Scientist: The target is tRNA threonylcarbamoyladenosine biosynthesis protein TsaB, from Cellvibrionales.

Target sequence: MKLSVMLAIETATKPCSVAFRANEKIYTFCSENEKSSSQKALQMIDDVLREARASINDVKSLGVTVGPGSFTGLRIGFSIIQGLAFALDLPVCGLSTLEVLAATYKRTNDLREDQLLITVIDARMGQFAIGGYRWSGSRFVREINDCLMSQEDARDLAKTRKPIAVVGEGTKLFPERKSKHWDVIDLYPSAIDVCELANDYEKRNLLTAISDLDLVYLRGPEAWTKQRG

Starting minibinder: MSSKEEFEKRIDEIEEEFEEALKSGKSSKLDKAEIEEAKELIKKLKSMKSSGGVMDFAKLFKRLVLLVLKLEEKVNE

The structures here are computed, so every effect on binding is a prediction rather than a measurement.

What happens with Ser3→Thr, Glu20→Asp, Phe57→Tyr and Ala58→Val in the binder?

Colleague: The mutant scores level with the starting design, which remains our template. In helix 1, Thr3 adds a hydrogen bond to target Asp89, while position 20 stays off the interface. In helix 3, Val58 reaches more target surface, but Tyr57 loses target Gly83. Gains and losses may cancel.

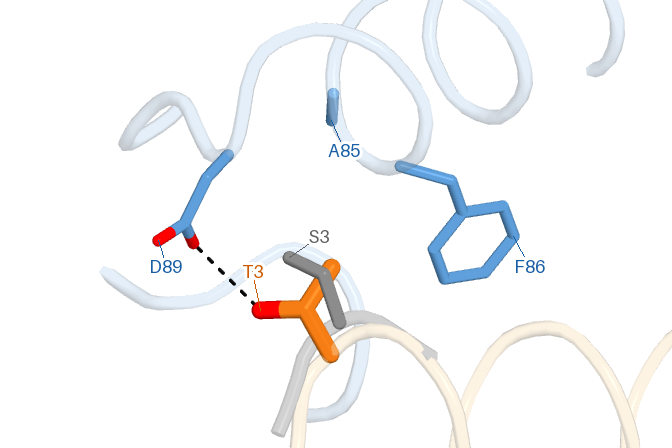
Ser3→Thr near target Phe86 and Asp89, with the old side chain gray, the new one orange and target residues blue. The close-ups each come from a single predicted structure, whose polar contacts are dashed; a bond that most other predictions lack is treated as absent in the text.

Scientist: And Phe61→Leu with Leu66→Glu, in helix 3?

Colleague: That mutant comes out ahead in the prediction and becomes the template. Leu61 keeps target Ser79 and adds Gln82; Glu66 keeps target Ile76 but loses Gln39. Binder Arg10 also gains a salt bridge to target Asp214 and hydrogen bonds to nearby backbone. Neither mutation can be credited alone.

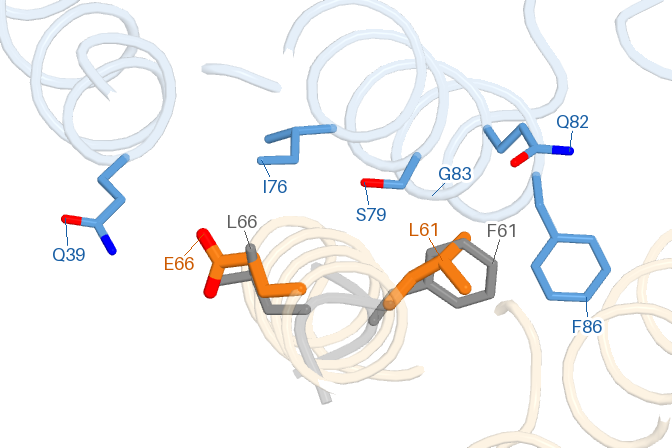
Phe61→Leu and Leu66→Glu with target Gln39, Ile76, Ser79 and Gln82.

Scientist: What about Lys4→Ile, Met55→Lys, Val65→Tyr and Val75→Ile?

Colleague: The mutant is far less likely to bind, by the model, and has no reliable placement. In the template, Met55 lies against target Ile56, and Val65 against target Arg75 and Ser79. Charge at the former or bulk at the latter could be responsible; positions 4 and 75 only graze the target.

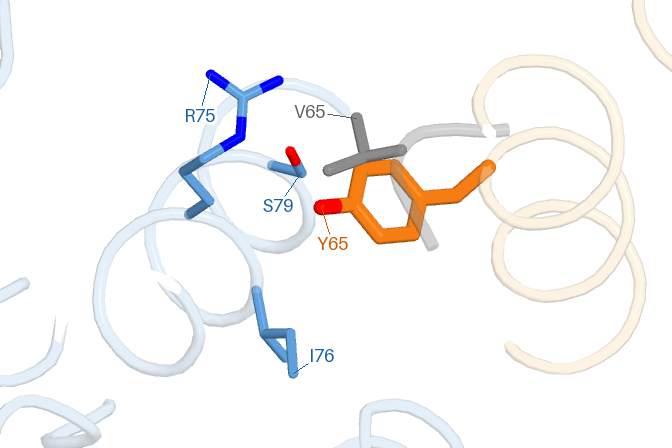
Val65→Tyr with target Arg75, Ile76 and Ser79.

Scientist: How does Ala58→Val fare alone?

Colleague: It scores above the template and is carried forward. Alanine touches only target Leu84, whereas valine also reaches Ile80 and Gly83. Its extra methyl groups probably fill spare room on this hydrophobic face.

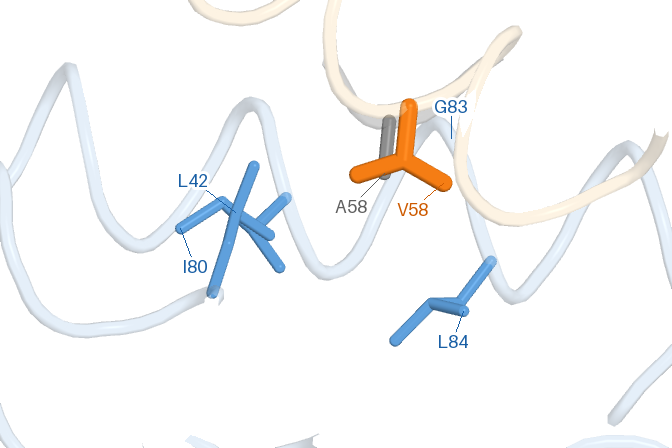
Ala58→Val among target Ile80, Gly83 and Leu84.

Scientist: What do Glu6→Arg and Val54→Tyr do?

Colleague: The mutant falls far behind in the prediction, with no convincing bound arrangement. The template's Glu6 hydrogen-bonds to target Ser211, and its Val54, in helix 3, nestles among target Ile56, Ala87 and Leu88. Tyrosine may be too large there, though the charge reversal could also matter.

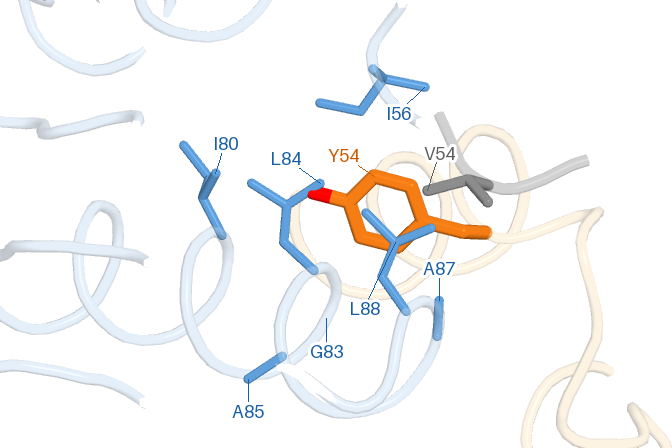
Val54→Tyr laid onto the earlier design's pose, near target Ile56, Ala87 and Leu88.

Scientist: And Ala21→His with Lys62→Glu?

Colleague: That scores below the template. Position 21 makes no lasting contact either way. Glu62 gains a hydrogen bond to target Ser38 but loses lysine's contacts with Gln39 and Ile76, and binder Glu66 also leaves that isoleucine. A carboxylate may be unwelcome beside target Leu42 and Ile80.

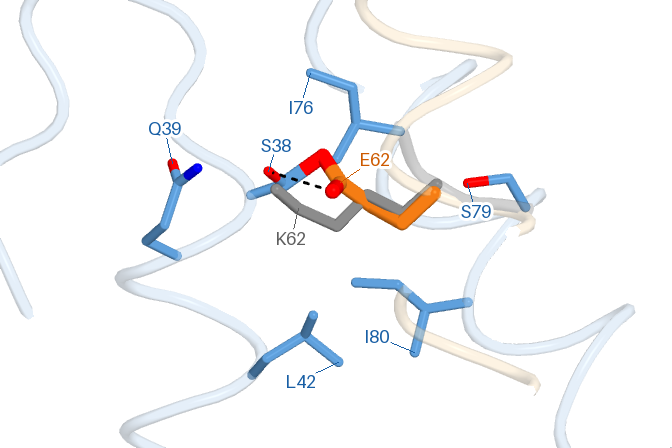
Lys62→Glu with target Ser38, Leu42, Ile76 and Ile80.

Scientist: How about Glu6→Phe and Phe7→Ile, in helix 1?

Colleague: The prediction is about even, so the template stays. Phe6 trades the hydrogen bond to target Ser211 for packing that extends to Gln82 and Ile210. Ile7 covers target Phe86, as phenylalanine does, suggesting that an aromatic ring is optional there.

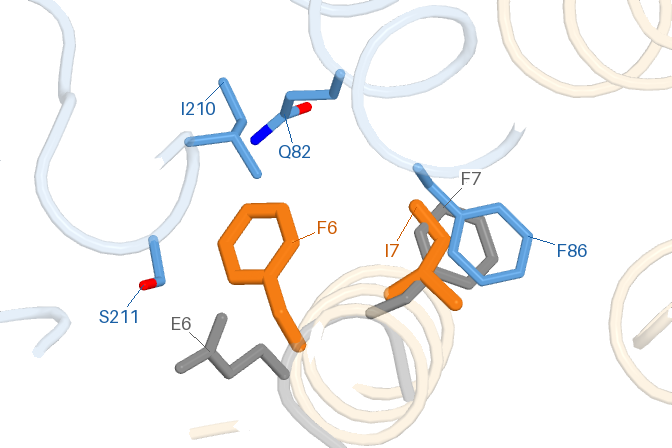
Glu6→Phe and Phe7→Ile near target Phe86, Ile210 and Ser211.

Scientist: What comes of Glu17→Ile and Val54→Asp?

Colleague: By the model, this mutant is much less likely to bind, and its position on the target is uncertain. It removes helix 1's salt bridge from Glu17 to target Arg75 and puts a charge in valine's hydrophobic niche. Either could be costly.

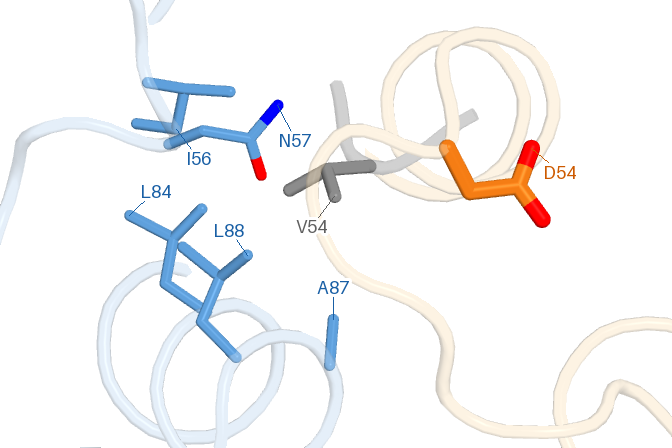
Val54→Asp near target Ile56, Ala87 and Leu88.

Scientist: And Glu6→Ser with Phe57→Tyr?

Colleague: They come out behind in the prediction. Ser6 still touches target Ser211, without the hydrogen bond. Phe57 rests on target Gly83 and Phe86, whereas Tyr57 holds no stable contact. Both tyrosine mutants lose Gly83, hinting that the hydroxyl fits poorly.

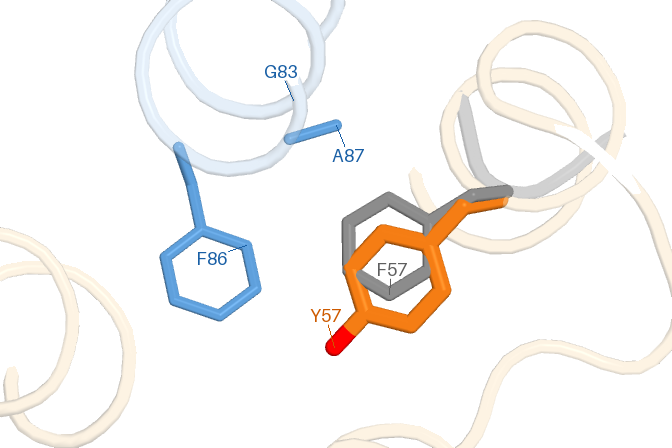
Phe57→Tyr with target Gly83, Phe86 and Ala87.

Scientist: What about Ala21→Ile and Leu69→Thr?

Colleague: This mutant is more likely to bind, by the model, and takes over as template. Ile21 stays off the interface. In helix 3, Thr69 gives up target Ile76, keeps Phe71, Thr72 and Arg75, and hydrogen-bonds to that arginine. Binder Glu73 also gains a hydrogen bond to target Thr72. A small polar residue seems suited to this partly polar patch, though its effect is not isolated.

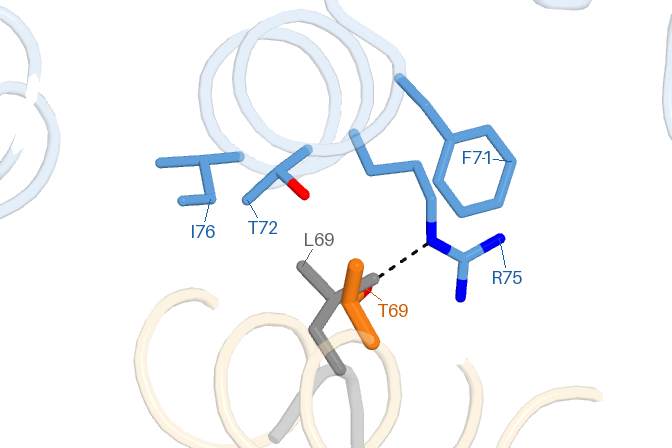
Leu69→Thr with target Phe71, Thr72, Arg75 and Ile76.

Scientist: And Glu19→Asn with Ser51→Lys?

Colleague: They score much like the template and are not kept. Neither the helix 1 site nor the loop site engages the target consistently, before or after.

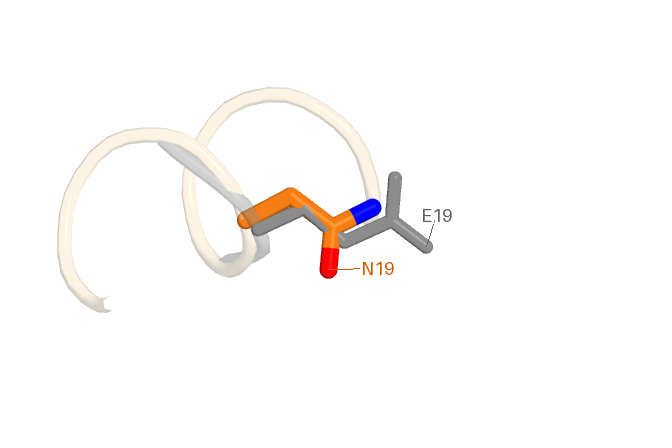
Glu19→Asn, with no target residue close enough to draw.

Scientist: How do Ser3→Ala, Glu17→Asp, Val58→Phe and Lys62→Gly fare?

Colleague: The mutant scores below the template. Ala3 loses the hydrogen bond to target Asp89, the shorter Asp17 loses the salt bridge to target Arg75, and Gly62 sheds most of lysine's packing. Phe58 swaps target Ile80 for Leu42, while binder Val54 leaves its niche, perhaps pushed out by the ring.

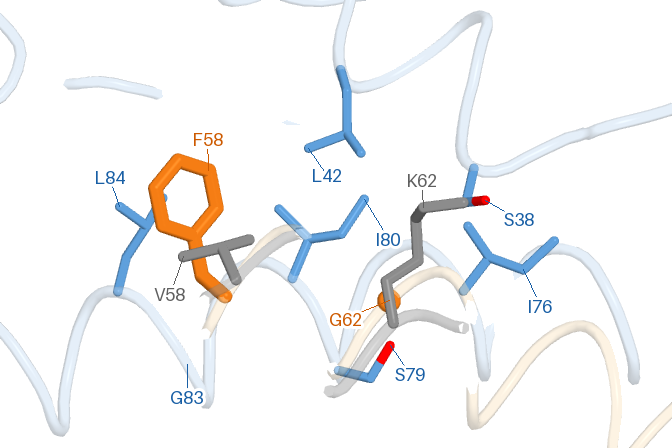
Val58→Phe and Lys62→Gly with target Leu42, Ile80 and Leu84.

Scientist: What does Leu61→Ala do?

Colleague: It comes out far behind in the prediction. Leucine leans on target Gln82, while alanine merely brushes Ser79. Binder Phe57 loses target Ala87, and binder Arg10 shifts from target Gln82 toward Asp214. This single mutation suggests that position 61 needs bulk to support the surrounding interface.

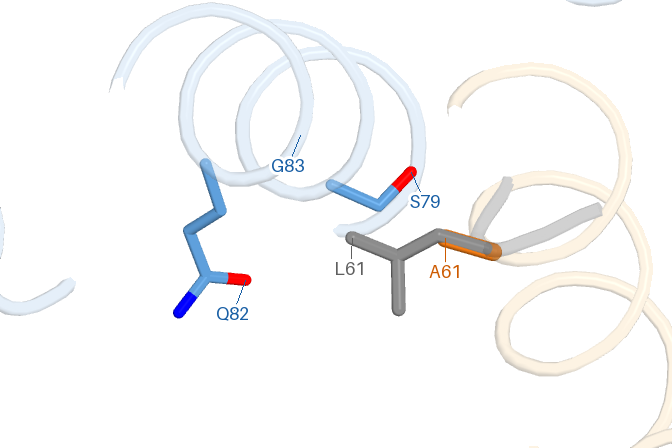
Leu61→Ala with target Ser79, Gln82 and Gly83.

Scientist: And Glu72→Phe with Glu77→Ala?

Colleague: The pair scores above the template and is adopted. Late in helix 3, Glu72 only skims target Phe71 and Arg75, whereas Phe72 settles against Phe71. Contact between the rings plausibly helps, although removing charge at position 77, off the interface, could contribute.

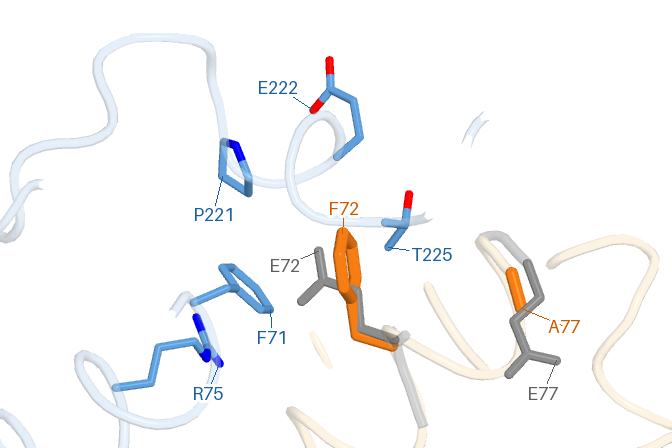
Glu72→Phe and Glu77→Ala, with target Phe71 and Arg75.

Scientist: What about Ser50→Met, Leu61→Phe, Lys62→Ala and Glu73→Leu?

Colleague: The mutant comes out ahead in the prediction and becomes the template. In the loop, Met50 reaches target Phe86 and Ala87, where serine has no firm contact. Phe61 extends beyond target Gln82 to Ser79, Gly83 and Phe86. Leu73 keeps target Phe71 but loses the hydrogen bond to Thr72. Ala62 touches little, while binder Glu66 gains a hydrogen bond to the backbone of target Ser38. Broader hydrophobic coverage may explain the gain, but no mutation is isolated.

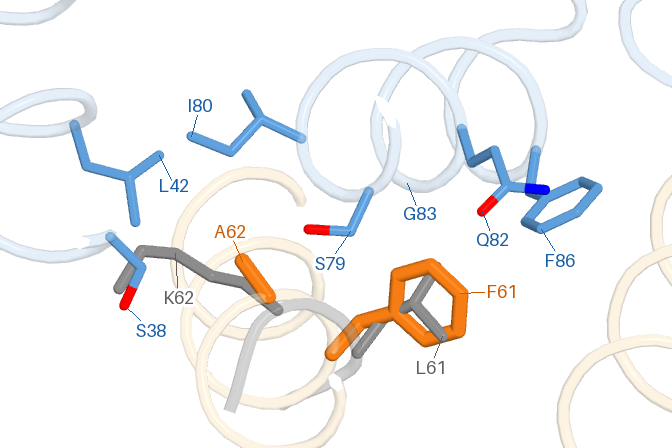
Lys62→Ala and Leu61→Phe with target Ser38, Ser79, Gln82 and Phe86.

Scientist: And Ile14→Leu with Lys59→Ser?

Colleague: They score on a par with the template, which stands. Leu14, in helix 1, comes just within reach of target Arg75, and Ser59, in helix 3, loses most of lysine's contact with target Leu42. Both contacts look peripheral.

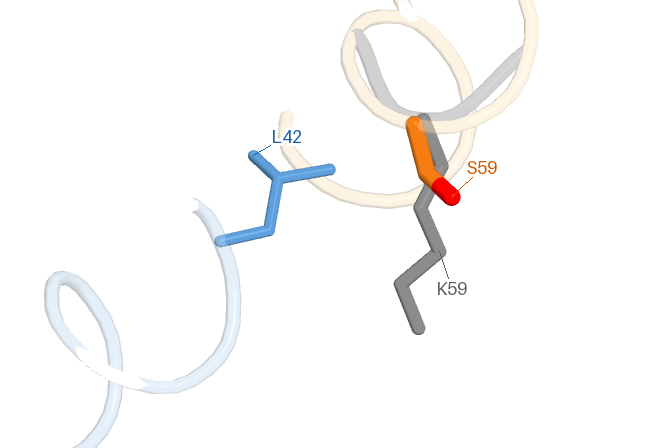
Lys59→Ser beside target Leu42.

Scientist: What does Ser51→Lys do alone?

Colleague: The prediction hardly moves, so serine stays. Lysine forms a salt bridge to target Asp89 where serine makes no regular contact, but an ion pair on a loop may gain little over interacting with water.

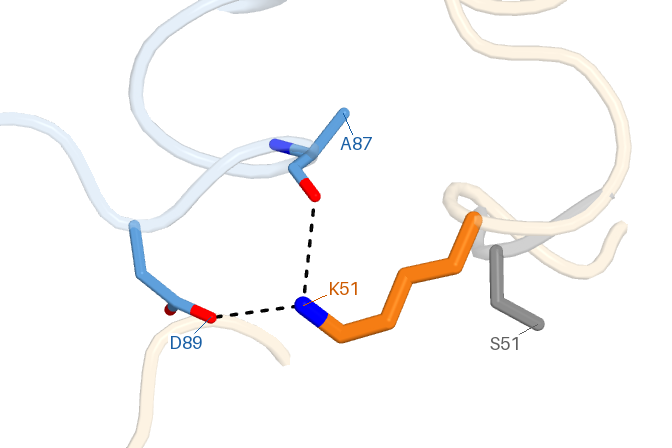
Ser51→Lys near target Ala87 and Asp89.

Scientist: And Ser2→Thr with Glu6→Leu?

Colleague: That mutant ties with the template, roughly, and is not kept. Position 2 remains off the target. Leu6 preserves glutamate's packing on target Phe86 and Ser211 without the hydrogen bond, so that bond appears dispensable.

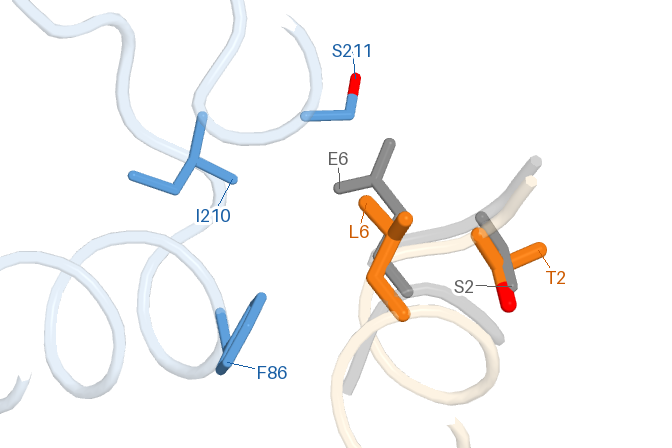
Glu6→Leu and Ser2→Thr, with target Phe86, Ile210 and Ser211.

Scientist: Which design is best overall?

Colleague: The current template, which scores far above the start and has a confidently predicted interface. It carries Ser50→Met, Ala58→Val, Lys62→Ala, Leu66→Glu, Leu69→Thr, Glu72→Phe, Glu73→Leu, Ala21→Ile and Glu77→Ala, with position 61 back to phenylalanine.

Final sequence: MSSKEEFEKRIDEIEEEFEEILKSGKSSKLDKAEIEEAKELIKKLKSMKMSGGVMDFVKLFARLVELVTKLFLKVNA

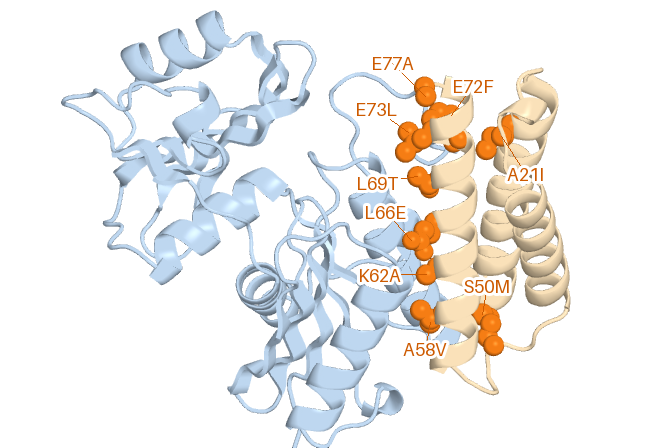
The final complex, with target pale blue, binder pale orange and side chains that differ from the start as orange spheres.

Scientist: So what does this target want from a binder?

Colleague: The predictions favor a hydrophobic face on helix 3, laid along the target's helical stretch from Ser79 to Leu88. The clearest evidence is for valine over alanine at binder position 58 and a large side chain, leucine or phenylalanine, at 61. Mutants with several changes suggest keeping Val54, Met55, Phe57 and Val65 compact or hydrophobic as they are, covering target Phe86 with Met50 and a hydrophobic residue at 7, and meeting target Phe71 with Phe72 and Leu73.

The favored design also pairs binder Glu17 and Thr69 with target Arg75, Glu66 with target Ser38, and Arg10 with target Gln82. Position 6 tolerates large hydrophobic residues, and 62 accepts alanine.

The predictions argue most directly against alanine at 61. More tentatively, they disfavor charge at 54 or 55, glutamate at 62, aromatic bulk at 54, 58 or 65, tyrosine at 57, and losing the salt bridge at 17.